The target is the desampylating metalloprotease JAMM1: MLELGRAAYDAVLDHARADAPREACGALLGYCEDDRVLVEAVRRVPNVADAPRLTYELDPETTLSVFDEAEATGREVVGFYHSHPAGPAQMSDTDREEASWPGYVYVLASLAARPALLDAWTWTGERFEREAVVLRED

The starting nanobody, numbered sequentially rather than by an antibody scheme: QVQLVESGGGLVRPGGSLRLSCAASGSDFRRYRVGWYRQAPGKQRELVARIFDNGITEYADSVKGRFTISRDNAKNAVYLQMNSLKPEDTAVYYCNAGLPLMRSYRYWGQGTQVTVSS

Predicted starting complex, target first:
């Protein structure tokens, strides 16, 4: 289960809208407690893919800095997000291949949906499992 | 950038053991997924074992129970303990390091030869 505050949820969608038609991407900071992933902060990361309207790649220097920030503030990088400005509300084969890393939640912001929505998955070592996305009031 | 240097290869008899080391230079090594791959002559390179930043490990079926991957982040090193070696394990073994969702941060060592024969 992934829990986000309203501010974090809106920040992901705001980034996705701002960068459209390019795929937006970034990192999610917070904690894992029991069966819950709690998001406290969102950090935008530049998409450095060669074809950013079709794919994403996190900027390495910014991403490593986000890891350092998380540690310095007593948090974890709990996951990553990217957007599909017009594409389906599903991870592509390429998205799944690059996200086959256990210990992170992968969030997709889909702008073609009405209303726009976030979906989340985790890699079990064998398959992606869908995670419930829960908004909490901040 | 990360530079990777493998060591510990050599010639060993069937049933023997070897320990491979992958030493890394550069900062942030503890953030990397590190894997051992191998390539026998005329074969495609295949995954042998890998260890993620959080310590989770994965093994090819052909080596489960015989090989153990481990990491020592204080030494910027990853190890492959290879026990009960078989002639089929003969290959060049390569260390690979990568970061999630960052294809441009994927690095390979030059490889170390492992030969298992009488």
């Amino acid at each position: 289960m992934l829990e986000l505050g309203r501010a974090a949820y809106d920040a992901v969608l705001d980034h996705a809208r701002a960068d459209a038609p390019r795929e937006a991407c970034g990192a999610l900071l917070g904690y894992c407690e029991d069966d819950r992933v709690l998001v406290e902060a969102v950090r935008r990361v530049p998409n450095v893919a060669d074809a950013p309207r079709l794919t994403y790649e996190l900027d390495p220097e910014t991403t490593l800095s986000v890891f350092d920030e998380a540690e310095a503030t007593g948090r974890e990088v709990v996951g990553f997000y990217h957007s599909h400005p017009a594409g389906p509300a599903q991870m592509s084969d390429t998205d799944r291949e690059e996200a086959s890393w256990p210990g992170y939640v992968y969030v997709l912001a889909s702008l073609a949906a009405r209303p726009a929505l976030l979906d989340a998955w985790t890699w079990t070592g064998e398959r992606f499992e869908r995670e419930a996305v829960v908004l909490r009031e901040d | 950038q990360v530079q990777l240097v493998e060591s510990g290869g050599g010639l060993v008899r069937p049933g023997g053991s070897l320990r491979l080391s992958c030493a890394a230079s550069g900062s942030d090594f503890r953030r990397y997924r590190v894997g051992w791959y191998r390539q026998a002559p005329g074969k495609q390179r295949e995954l042998v074992a890998r260890i993620f930043d959080n310590g989770i490990t994965e093994y090819a079926d052909s080596v489960k129970g015989r090989f153990t991957i481990s990491r020592d982040n204080a030494k910027n090193a990853v190890y492959l303990q290879m026990n009960s070696l078989k002639p089929e394990d003969t290959a060049v073994y390569y260390c690979n390091a990568g970061l999630p969702l960052m294809r441009s941060y994927r690095y390979w060592g030059q490889g170390t030869q492992v030969t298992v024969s009488s």

All structures and binding effects here are computed predictions, and experiments might show something different.

Round 1 tries R31E/L101E, which is predicted to be deleterious. In CDR1, R31 lies against the target's F67 and forms a salt bridge with its E71. Glutamate loses that bridge, probably through charge repulsion, and the binder's R30 loses its bridge too. In CDR3, L101 sits in a largely hydrophobic pocket lined by target Y56, L58, F80 and Y106. E101 gains a hydrogen bond to Y56, but gives up a backbone hydrogen bond with L58 and may pay for burying a charge.

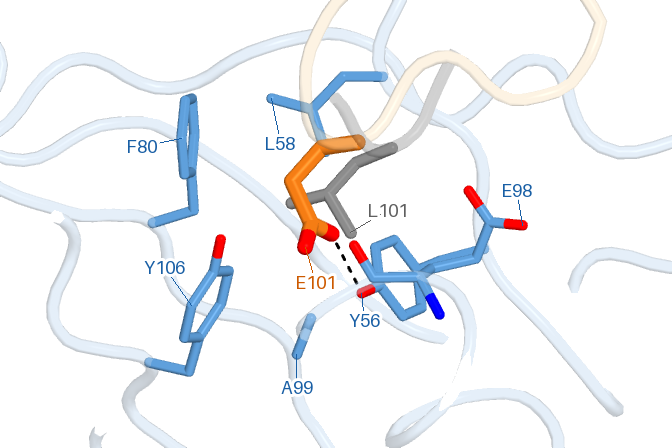
L101E, with the old side chain in gray, the new one in orange, and target residues including Y56, L58 and F80 in blue. Dashes in these pictures mark polar contacts in a single prediction; a bond that most other predictions lack is treated as absent in the text.

Round 2, R30N/R31W/P100I/L101H, ranks far worse than the start. It removes both arginines that pair with target E71 and replaces the CDR3 residues resting on target F80. The variant cannot be placed reliably, so there are no new contacts to explain the drop.

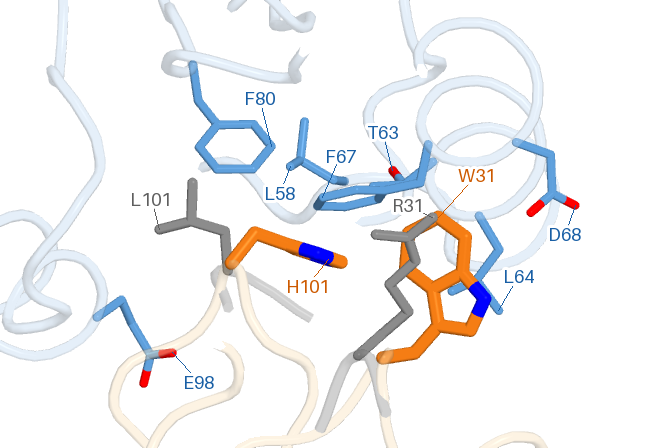
L101H and R31W overlaid on the earlier design's pose, near target L58, F67 and F80.

With S104Q/R106W in round 3, predicted affinity is lower. Q104 keeps the backbone hydrogen bond to target E57 but loses the one from the serine hydroxyl. W106 finds no stable partner, whereas R106 forms a salt bridge with target E98. Losing polar contacts along this acidic stretch is a likely cause.

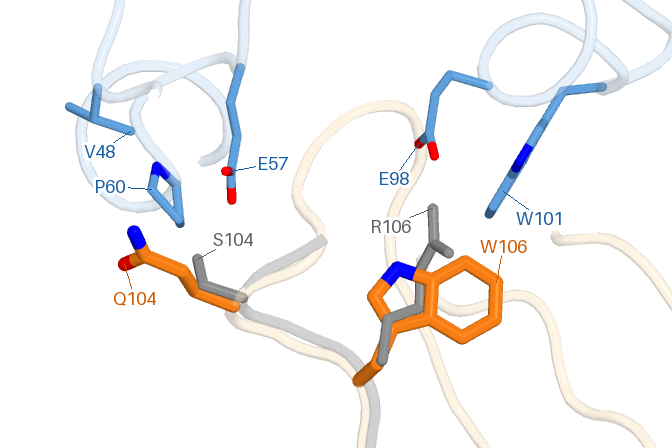
S104Q and R106W, shown with target E57, P60 and E98.

In round 4, R30H/R31L/R33Y/L101I comes out far behind in the prediction. The arginines facing target E71 go again, along with the R33 side chain that lies on target W101 and the leucine in the pocket. With no trustworthy binding mode, the loss cannot be traced to any one mutation.

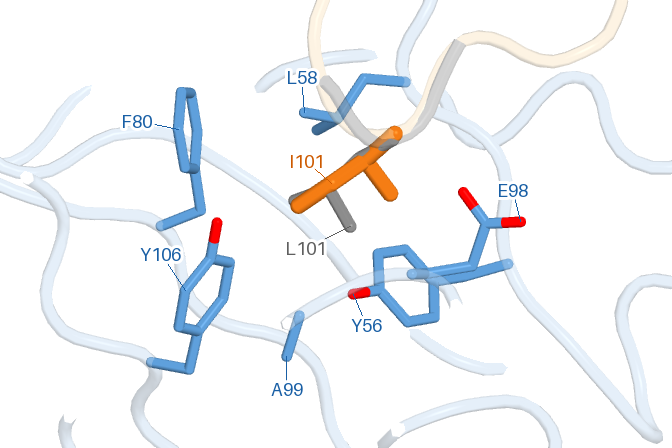
L101I among target Y56, L58, F80 and Y106.

L99W/M102R, in round 5, is predicted to be strongly deleterious. Originally L99 touches target L64, and M102 covers target L58, P60 and T63. A bulky ring and a charge may suit this mostly nonpolar surface poorly, though the variant's placement is too uncertain to confirm that.

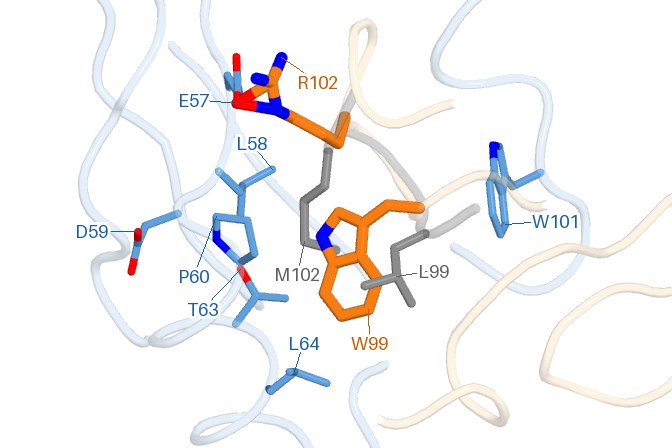
M102R and L99W beside target L58, P60, T63 and L64.

Round 6 pairs F52L/L99F and ranks much worse. CDR2 loses the aromatic ring lying against target W101 and P102, while the side chain facing target L64 grows. Both mutations stay hydrophobic, which suggests that shape matters, but no dependable complex emerges to show how.

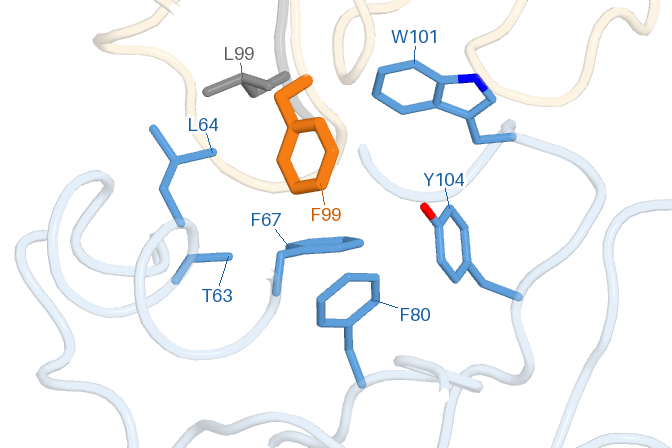
L99F with target T63, L64, F67 and F80.

Round 7 brings R31Y/F52Y/L101A/M102S, predicted to be neutral. Y31 trades the salt bridge for hydrogen bonds to target D68 and E71, with its ring against L64 and F67 on the same helix. Y52 preserves the phenylalanine's contacts. A101 fills less of the pocket but keeps the backbone bond with target L58, and S102 replaces methionine's packing with hydrogen bonds to target L58 and E98. The leucine side chain at 101 thus looks dispensable in this combination.

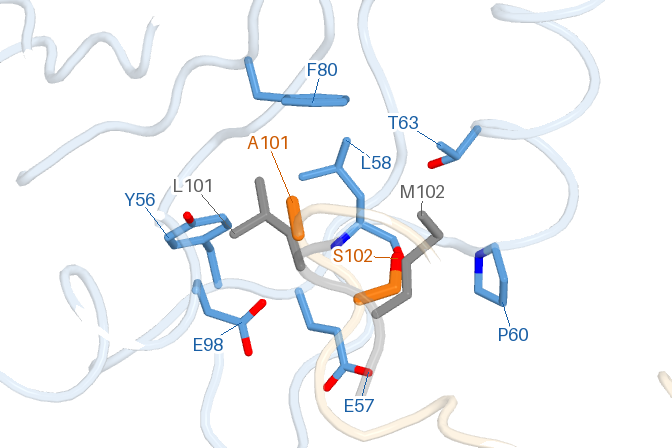
L101A and M102S near target L58, P60, F80 and E98.

Predicted affinity is far lower for round 8, R30L/F52P/N54D/S104F. The side chains removed supply a salt bridge to target E71, packing against its W101 and P102, and hydrogen bonds to its P102 backbone and E57. Proline might also distort CDR2, but the modelled complex is too doubtful to read.

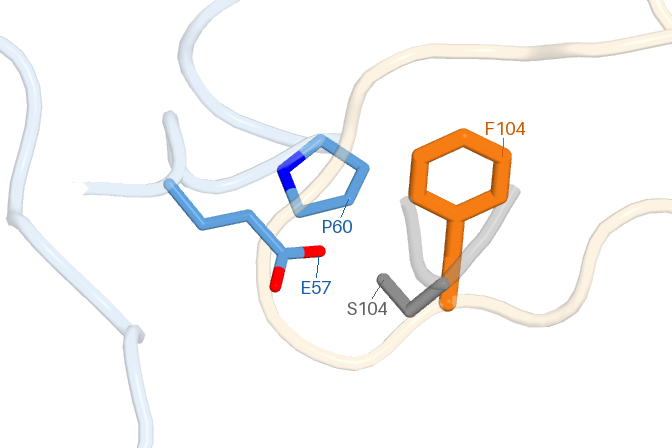
S104F superimposed on the earlier design's pose, next to target E57 and P60.

Round 9 tests R31Y/F52Y alone, and the ranking is essentially unchanged. Y31 again hydrogen-bonds to target D68 and E71, apparently a fair exchange for the salt bridge, and Y52 stays on target W101 and P102. The starting sequence remains the best design so far.

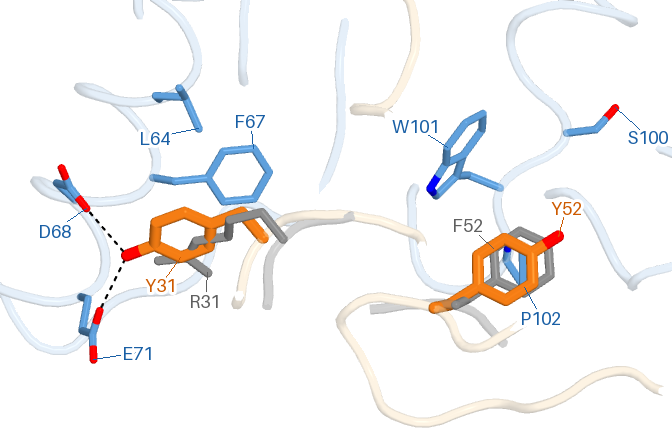
R31Y and F52Y with target F67, D68, E71, W101 and P102.

The round 10 variant, L101G/M102V, is predicted to bind more tightly. Glycine gives up all of leucine's pocket contacts yet retains the backbone hydrogen bond with target L58. V102 still touches target L58 and P60, and the binder's R103 now reaches target T94. These contacts do not obviously explain a gain; perhaps the smaller residues let the loop settle with less strain. Both mutations carry forward into the best design so far.

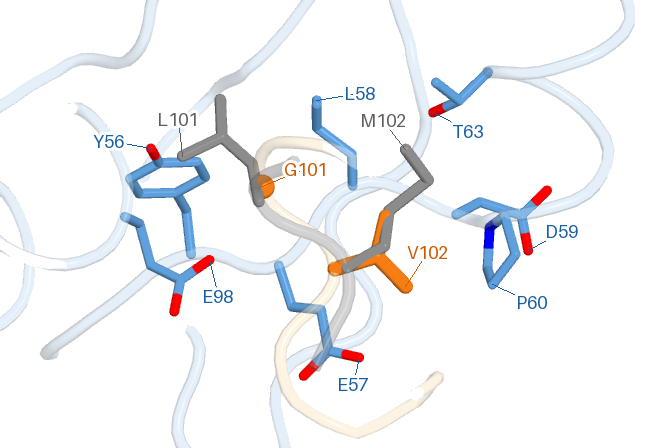
L101G and M102V alongside target Y56, L58, P60 and T63.

Round 11 adds D28F/R31K/G98V/Y105V and comes out behind that design in the prediction. In the round 10 design, R31 forms salt bridges with target D68 and E71, whereas K31 only touches target F67. F28, V98 and V105 meet target D68, W101 and P60, respectively. That packing seems not to repay the lost bridges, or the lost hydrogen bonds from binder N54 and G101 to the target backbone.

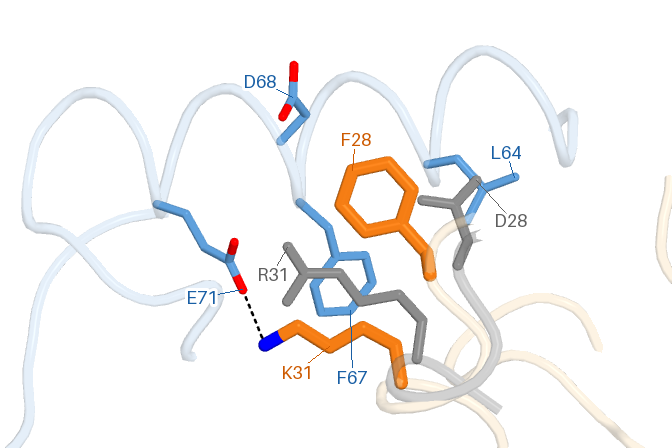
R31K and D28F by target L64, F67, D68 and E71.

R33I/V102Y ranks worse in round 12. I33 keeps the contact with target W101. Y102, however, leaves target L58 and P60 for a site around Y56, H82 and Y106, where it hydrogen-bonds to D95. The backbone bonds from binder G101 and S104 to target L58 and E57 disappear, so housing the ring may pull the loop out of register.

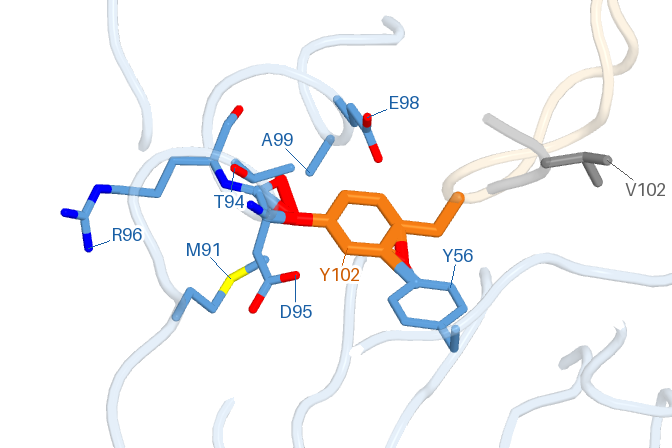
V102Y, with the old binder laid onto the new pose, near target Y56, D95 and E98.

Round 13, F52P/I56D/G101R/Y105F, is predicted to bind much more weakly. Proline and aspartate replace the CDR2 side chains covering target P102, and a long, charged residue replaces the glycine beside target L58. Any of these could hurt, and the prediction settles on no clear arrangement that would separate them.

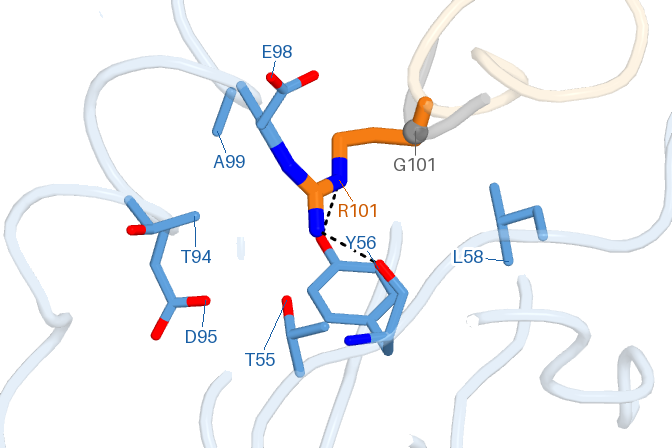
G101R with target Y56, L58, D95 and E98.

In round 14, R31G/R50Q/V102I/R103W ranks far below the best design so far. G31 cannot bridge to target D68 or E71. W103 only grazes the surface where arginine hydrogen-bonds to the target's Y56 backbone and lies along its T94 and E98. Binder D53 also lets go of target Y104. These losses seem likelier causes than I102, which keeps valine's contacts, or Q50, which gives up only a marginal one.

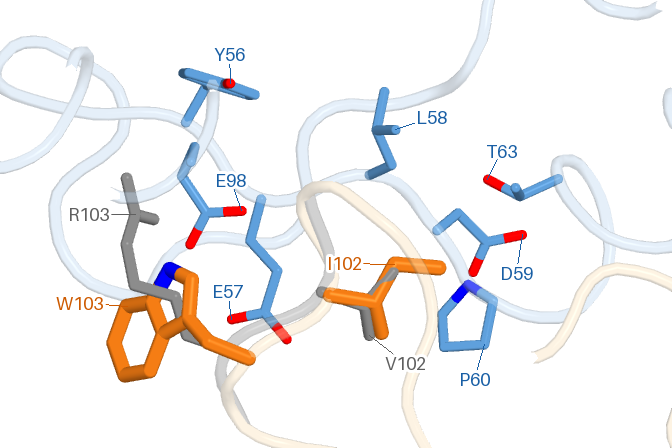
R103W and V102I beside target Y56, E57, L58, P60 and E98.

Round 15 introduces R31L/F52Y/I56V/P100R, and predicted affinity is higher than for the round 10 design. R100 keeps proline's contacts with target F80, W101 and Y104, extends to F67 and V77, and hydrogen-bonds to the V77 backbone. Arginine plausibly fits because its long chain can lie among aromatic rings while its tip reaches a carbonyl. L31 stays on target F67 without the salt bridges, Y52 and V56 still cover target P102, and G101 loses its backbone bond. R100 is a tempting explanation, but no variant isolates it. All four mutations are kept.

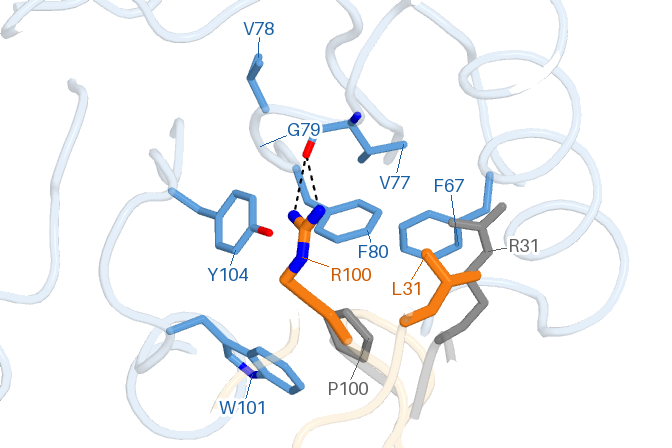
P100R and R31L among target F67, V77, F80, W101 and Y104.

The best design overall carries R31L/F52Y/I56V/P100R/L101G/M102V and ranks better than the start, with moderate confidence in its predicted interface: QVQLVESGGGLVRPGGSLRLSCAASGSDFRLYRVGWYRQAPGKQRELVARIYDNGVTEYADSVKGRFTISRDNAKNAVYLQMNSLKPEDTAVYYCNAGLRGVRSYRYWGQGTQVTVSS

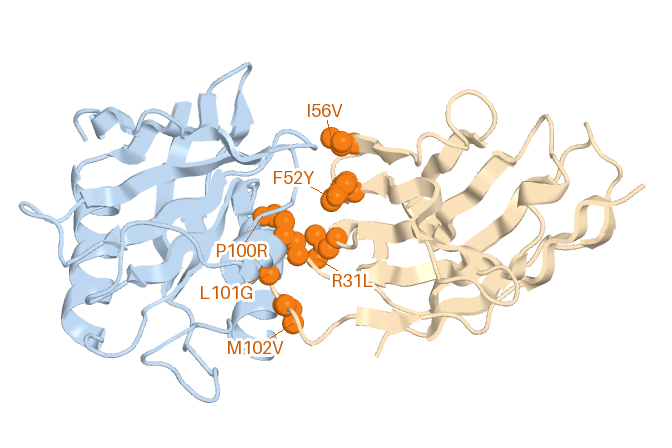
The whole final complex, with the target in pale blue, the binder in pale orange, and side chains that differ from the start as orange spheres.

For this target, the predictions favor a CDR3 that covers the hydrophobic surface without crowding it. That means arginine at 100 reaching between target F67, F80 and W101, leucine at 99 against target L64, and a compact pair, glycine and valine, at 101 and 102. In CDR2 they favor phenylalanine or tyrosine at 52 and an aliphatic residue at 56 over target P102, with D53 and N54 supplying hydrogen bonds. At the acidic edges, they favor keeping R30 opposite target E71, and R103 and R106 opposite target E98. Binder position 31 can be arginine, tyrosine or leucine, all of which rest on target F67.

The predictions disfavor variants with aromatics at binder position 99, charges at 101, arginine or tyrosine at 102, or no ring at 52, as well as those that shed polar contacts without compensation. Since every mutation here comes with others, these preferences describe combinations and are only leads for single positions.